The target was a ribosomal protein eL8/eL30/eS12/Gadd45 domain-containing protein from a Clostridiaceae bacterium.

Target sequence: MRRKIQLGIIVVVGISEKSKSYLGLARRAGKLAIGQDKTLQAIRVRESALVILSEDCGTAAERKIRGKAKTASVKVLTLGTRTELGQAIGLAPVSALAVLDRGFAAIIEKYENSNRVLVED

Starting minibinder sequence: SKTLGYEGNFDPKTGIYTPKMWVEGEDITDKEEKEIRKIMLKIMLKIAKIMKKELAKYLEELKNQ

Folding the sequences together gives this model.
């Protein structure tokens, strides 16, 4: 008996407009650490609820931030390009952000599940 | 006697990449199908991680012209 096994998934590349809006609001509310050094500091002092890295983040910076976030049990999402993250918060390109508020973090996580899998048959 | 296929479409307007993978063959049991689906998912997630990074570079190039 011949059988065909098929699997499909949906991968969202970039950052959603809703997440861009919430990042902008988080910055205006004073709930965003911006850049690699401030992100690492926010992780170290346990103020980061969520870390966001750009897809085009440098390898060394990515490894360092992921290592510190893992030690502190802080979730890391990879969303968008440096240009997209900068635009979302009204700044030049930026490779790393820390969201300092659990409410904003939860909303962004909800909309940006980058490992979403829709199994087709 | 088994064949493997993979294809993916990317829409730069929406940023959505939709890969599909399939395995076709004779005498695949229900137990084998479950195992094959697990392996397929693992492979697709690994490929998706790579493709997400490459497609983000492509989108950045389009924006910078």
């Amino acid at each position: 008996m011949r059988r065909k096994i098929q699997l499909g998934i949906i991968v969202v590349v970039g950052i959603s407009e809703k997440s861009k809006s919430y990042l902008g609001l988080a910055r205006r509310a004073g709930k965003l650490a911006i850049g690699q050094d401030k992100t690492l500091q926010a992780i170290r002092v346990r103020e980061s609820a969520l870390v966001i890295l750009s897809e085009d983040c440098g390898t060394a910076a990515e490894r360092k931030i992921r290592g510190k976030a893992k030690t502190a049990s802080v979730k890391v999402l990879t969303l968008g390009t440096r240009t997209e993250l900068g635009q979302a918060i009204g700044l030049a390109p930026v490779s790393a952000l820390a969201v300092l508020d659990r409410g904003f973090a939860a909303i962004i996580e909800k909309y940006e599940n980058s490992n979403r899998v829709l199994v087709e048959d | 006697s088994k064949t493997l296929g993979y294809e993916g479409n990317f829409d730069p307007k929406t940023g959505i990449y939709t890969p599909k993978m399939w395995v076709e063959g004779e005498d695949i049991t229900d137990k084998e199908e479950k195992e094959i689906r697990k392996i397929m998912l693992k492979i697709m997630l690994k490929i998706a991680k790579i493709m997400k990074k490459e497609l983000a570079k492509y989108l950045e190039e389009l924006k910078n012209q």

All structures and binding effects described here were predicted by computer, not measured.

The first candidate carried G15R, in the binder's second strand, where glycine made a backbone hydrogen bond with target V13. What G15R produced was tighter predicted binding. Arginine kept that pairing, added a hydrogen bond to the V13 backbone and packed against target I15 and S16. Its long side chain probably reached surface that glycine could not. This candidate became the parent, the best design so far and the basis for further mutations.

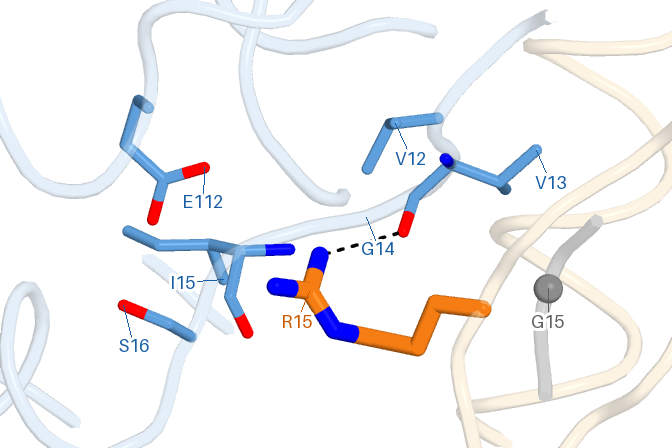
G15R near target V13, I15 and S16, with the old side chain gray, the new one orange and target residues blue. Each close-up shows one of several predicted models, with close polar atoms joined by dashes; some don't hold up in repeat predictions, and the text doesn't count them.

Next came D27L and L41A. The binder's loop residue D27 hydrogen-bonded to the backbone of target M1, while L41, in its helix, lay against target L7. The variant's predicted engagement with the target faded. L27 kept only the backbone-to-backbone bond, A41 hardly reached L7, and binder M44 lost target G8. Either the missing polar bond or the thinner hydrophobic packing could have been responsible, and the parent stayed.

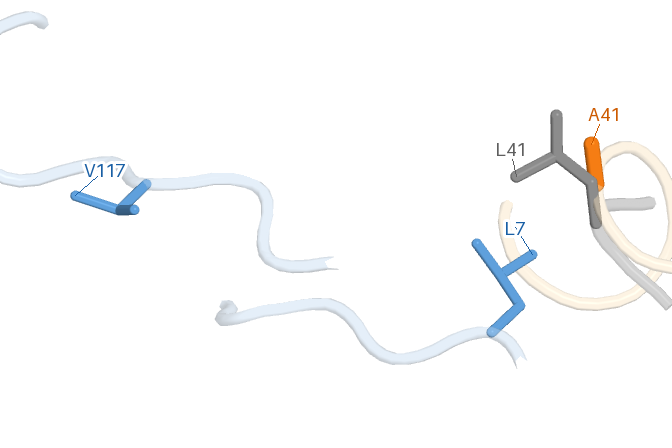
L41A with target L7 and V117.

V23Y was combined with L55W. The backbone of binder V23 paired with target I5, and the helical L55 rested on target V13. Together, the mutations were predicted to make the design bind far worse. No reliable pose emerged, so the cause was uncertain, though large aromatic rings may not have fitted between binder and target. Both were dropped.

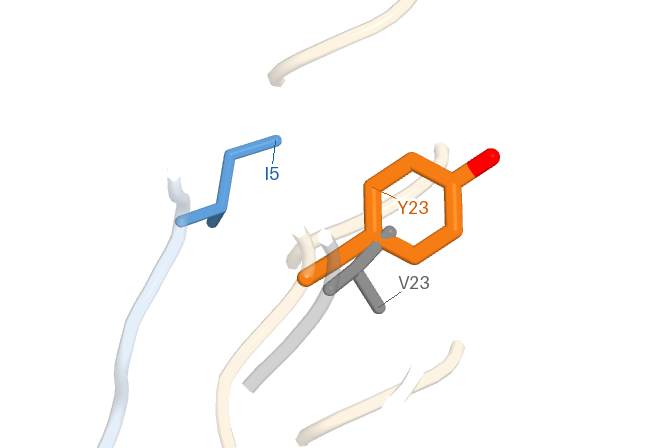
V23Y beside target I5, overlaid on the parent's pose.

Another candidate joined E24N with K52Y. The binder's strand residue E24 packed on target R2 and K4 and formed a salt bridge with R2. Its helical K52 touched target V11 and formed a salt bridge with target E55. The computed verdict was a severely impaired binder. The complex could not be modelled with confidence, but each mutation removed a charge that had complemented the target, a plausible cost. The parent was retained.

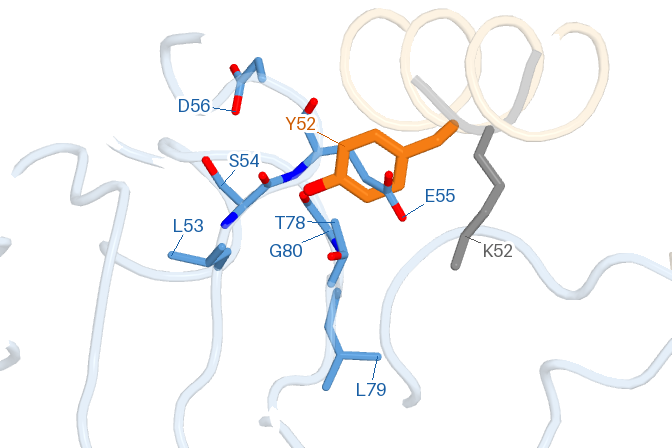
K52Y near target E55, D56 and T78, overlaid on the parent's pose.

P19Q and K53R followed. Binder P19 paired with and packed on target I9, and K53, on the helix, lay against target E55 and D56. The changes increased predicted affinity. Q19 kept both interactions with I9, while R53 packed on E55 alone. Elsewhere, binder L45 reached I9 and E26 bonded to the backbone of target R2, although Y17 stopped packing on target V11. Glutamine generally suits a strand better than proline, and arginine preserved a positive charge near acidic residues, but their contributions could not be separated. This became the parent.

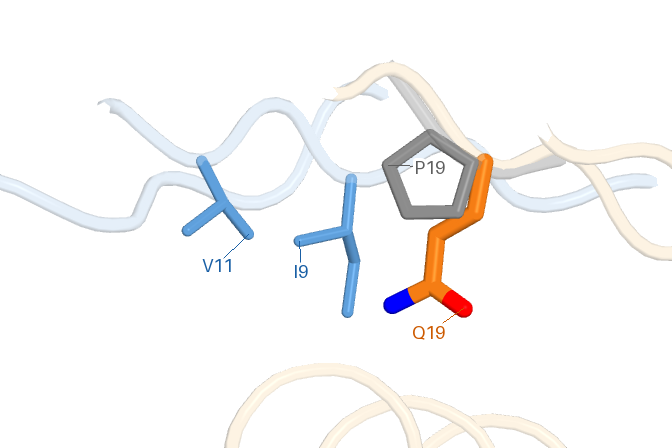
P19Q with target I9 and V11.

M40H altered a helical methionine that, in the starting design, lay across target I5, Q6 and L7. What it produced was much weaker predicted binding, with no dependable pose. A flexible, nonpolar methionine can mold itself to such a strand, whereas the more rigid, polar histidine presumably could not. It was discarded.

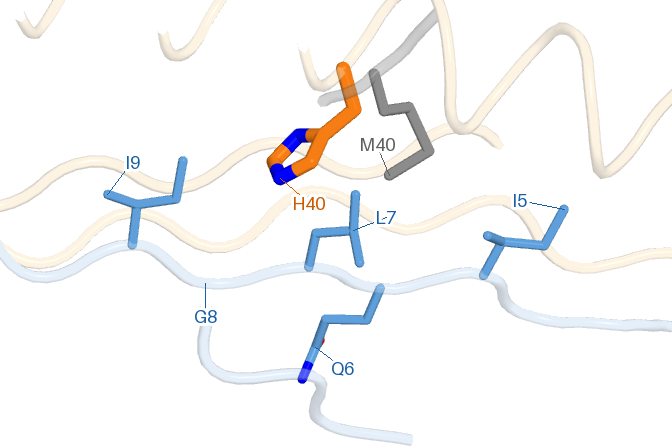
M40H near target I5, Q6 and L7, overlaid on the parent's pose.

The next candidate carried D27E, E33Q and A56S. Binder D27 bonded to target M1, E33 formed a salt bridge with target R3 and touched I5, and A56 sat against target E55. This variant's modelled engagement faded sharply, leaving its placement uncertain. Neutralizing a partner of R3 was one possible cause, but the other mutations could also have contributed. None was kept.

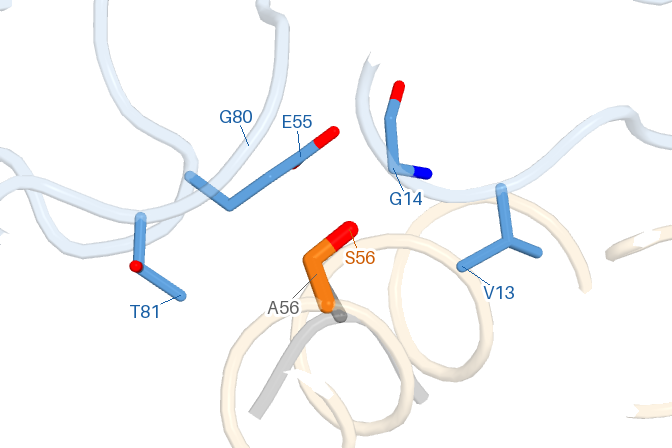
A56S near target V13, E55 and T81, overlaid on the parent's pose.

K57E and E60K swapped charges along the binder's helix. K57 only grazed target D56 and T81, while E60 packed on and hydrogen-bonded to target T81 and T83. The swap was predicted to make binding far worse. E57 found no stable contact, and K60 scarcely touched T81. Losing the threonine hydrogen bonds probably hurt, and a negative charge near target D56 may have added repulsion. The parent stood.

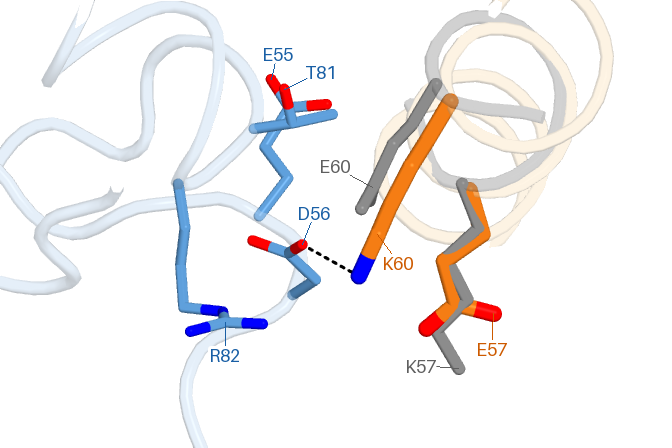
E60K and K57E near target D56, T81 and R82, with the parent overlaid on the new pose.

R15W, E24Q and L45N were tried together. Binder R15 engaged target V13 and S16, E24 lay on target R2 and K4, and L45 packed on target I9. The predicted verdict was a badly impaired binder, with no trustworthy pose. The candidate gave up arginine's hydrogen-bonding group, an acid beside basic residues and a hydrophobic contact, any of which might have mattered. It was set aside.

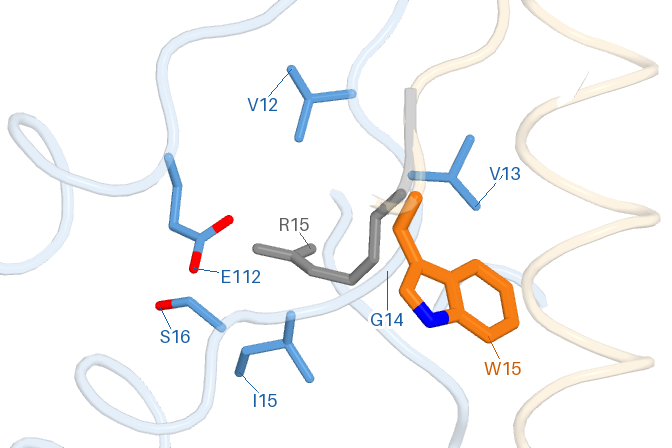
R15W near target V13, I15 and S16, overlaid on the parent's pose.

E24I, L45I and A56L came next, at binder positions that touched target R2 and K4, I9, and E55, respectively. These changes greatly decreased computed affinity. I24 still packed on R2 and K4 but offered no charge, and I45 nearly lost I9. L56 spread onto target V13 and T81 as well as E55, yet binder R15 lost S16 and its extra bond to V13, and E26 lost its bond to the R2 backbone. The larger leucine may have nudged its surroundings out of place. The parent was unchanged.

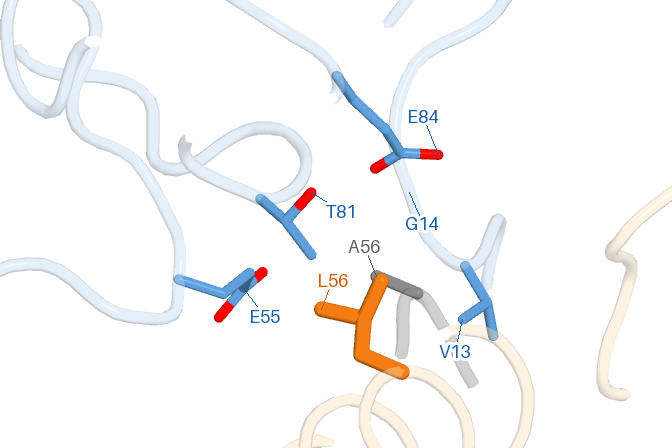
A56L with target V13, E55 and T81.

R15L was paired with I36W. Binder R15 held target V13 and S16, and the helical I36 packed on target I5. What the pair produced was far weaker predicted binding. L15 retained only the backbone pairing, while W36 still touched I5. Binder Y17 regained target V11, but M40 lost target Q6, and both K52's salt bridge and R53's packing with target E55 disappeared. Losing arginine's contacts was a reasonable explanation, though tryptophan's bulk could have shared the blame. Neither was carried forward.

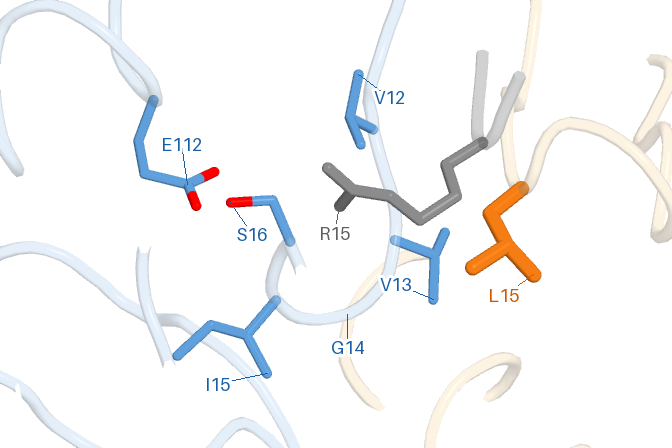
R15L near target V13, I15 and S16.

The following candidate combined F10V and R37P. F10, in the binder's first strand, covered target V13. R37 packed on target I5, bonded to the Q6 backbone and formed a salt bridge with target D121. Predicted engagement fell steeply, and no convincing pose was found. Proline could not replace arginine's polar bonds and may have bent the helix, while valine offered V13 less surface. The parent remained.

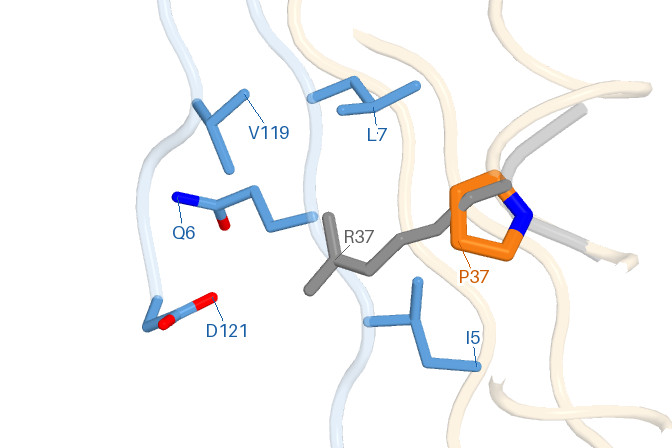
R37P near target I5, Q6 and D121, overlaid on the parent's pose.

G8P accompanied I36Y. G8, in the binder's first strand, had no persistent target contact, and I36 lay against target I5. These mutations made the design bind better in the prediction. P8 stayed off the interface, Y36 still packed on I5, and binder T18 gained contact with target I10. The contacts did not clearly explain the gain, although proline may have stiffened the binder. This candidate became the parent.

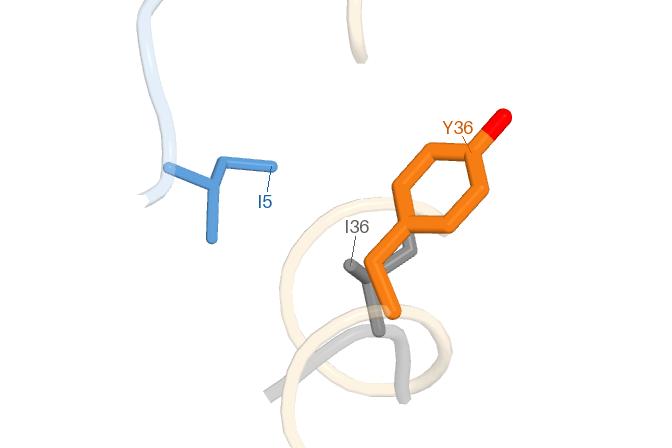
I36Y with target I5.

D30T and A48Y both lay in the binder's helix. D30 formed a salt bridge with target R3, and A48 just brushed target I9 and V11. The modelled verdict was a heavily impaired binder whose position was uncertain. Threonine removed a charge partner for R3, and tyrosine may have overfilled a space suited to alanine. Both were abandoned.

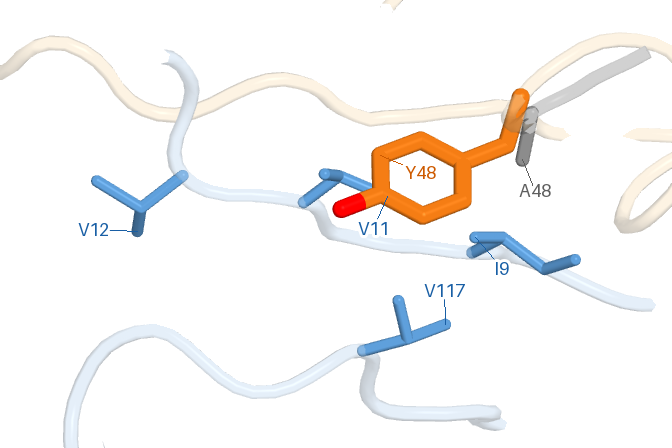
A48Y near target I9, V11 and V117, overlaid on the parent's pose.

Y36R, L41I and E60D formed the next candidate. Binder Y36 touched target I5, L41 now rested on target V119, and E60 bonded to target T81 and T83. The changes strongly decreased predicted affinity and left no credible pose. Arginine put a charge beside hydrophobic I5, isoleucine altered the packing shape, and aspartate may have been too short for the threonines. No single cause could be assigned, and the parent was kept.

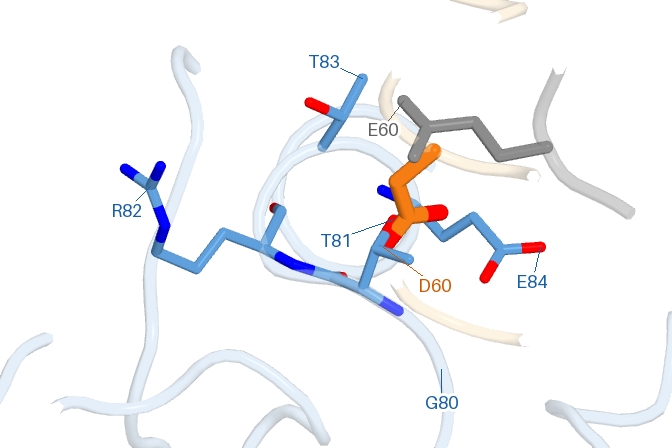
E60D near target T81, T83 and E84, overlaid on the parent's pose.

R53F replaced the binder arginine lying against target E55. What it produced was much weaker computed binding. F53 packed on target E55 and D56, and binder R15 gained contacts with target G14, I15 and E112, but A56 lost E55 and E60 stopped packing on T81. This acidic patch probably preferred a positive side chain, such as the earlier lysine or arginine, to a nonpolar ring. R53 was retained.

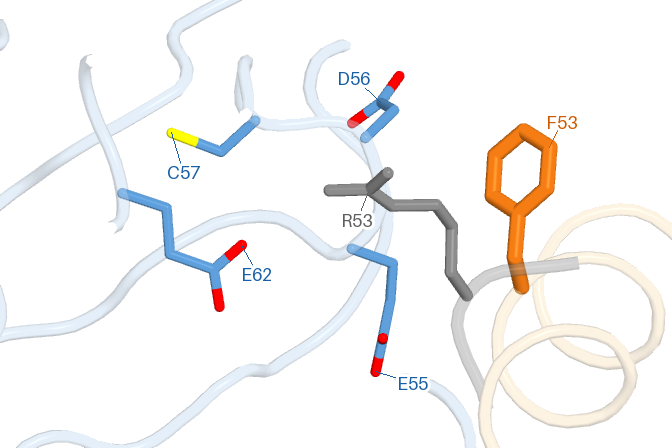
R53F with target E55 and D56.

E26V, K42P and K57L were introduced together. The binder's strand residue E26 held target R2 through packing, a salt bridge and a hydrogen bond to its backbone. K42 had no lasting target contact, and K57 grazed target D56 and T81. The variant's predicted engagement intensified. L57 packed on D56 and T81, while V26 barely reached target M1 and R2, and P42 remained off the interface. Binder M40, K52 and L59 lost packing on target I5, E55 and V13, respectively. Leucine's closer fit may have outweighed these losses, but the contacts did not fully explain the result. All three mutations were kept.

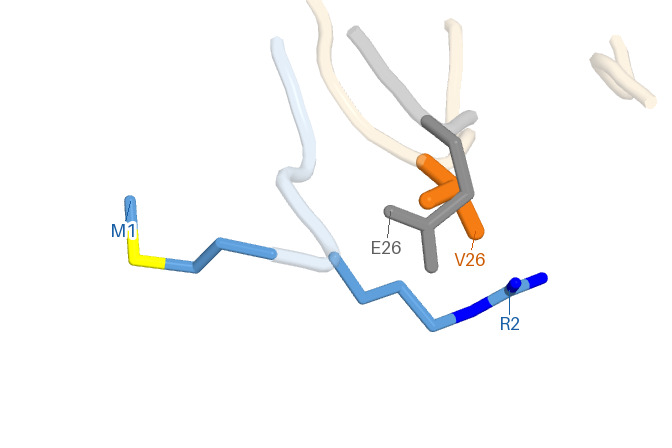
E26V with target M1 and R2.

That candidate was the best overall and was predicted to bind far better than the starting design, with a confidently modelled interface. It carried G8P, G15R, P19Q, E26V, I36Y, K42P, K53R and K57L.

Final sequence: SKTLGYEPNFDPKTRIYTQKMWVEGVDITDKEEKEYRKIMLPIMLKIAKIMKRELALYLEELKNQ

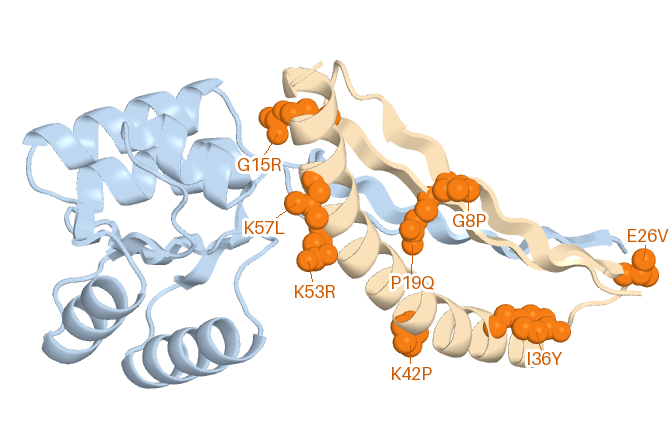
The final complex, with the target pale blue, the binder pale orange and side chains that differ from the start as orange spheres.

The predictions favored a binder that paired its strand and adjoining loop, positions 15 to 28, with the target backbone from V13 to M1. Nonpolar binder side chains covered that stretch: I28 on I5, M40 and M44 on L7, L45 and A48 on I9, and F10 and L55 on V13. The clearest single-mutation evidence favored arginine over glycine at 15, methionine over histidine at 40 and arginine over phenylalanine at 53.

Around this core, the favored design matched charges. Binder E24, D30 and E33 faced target R2 and R3, R37 met D121, K52 and R53 lay by E55, and K63 met E84. Binder L57 and E60 engaged the region around target T81 and T83. Not every salt bridge was needed, since E26 was replaced in the best design. Otherwise, though mostly from combined mutations, the predictions argued against removing these charges, shortening or reversing the acid at 60, placing polar residues on the hydrophobic face, or putting bulky rings at 23, 48 and 55.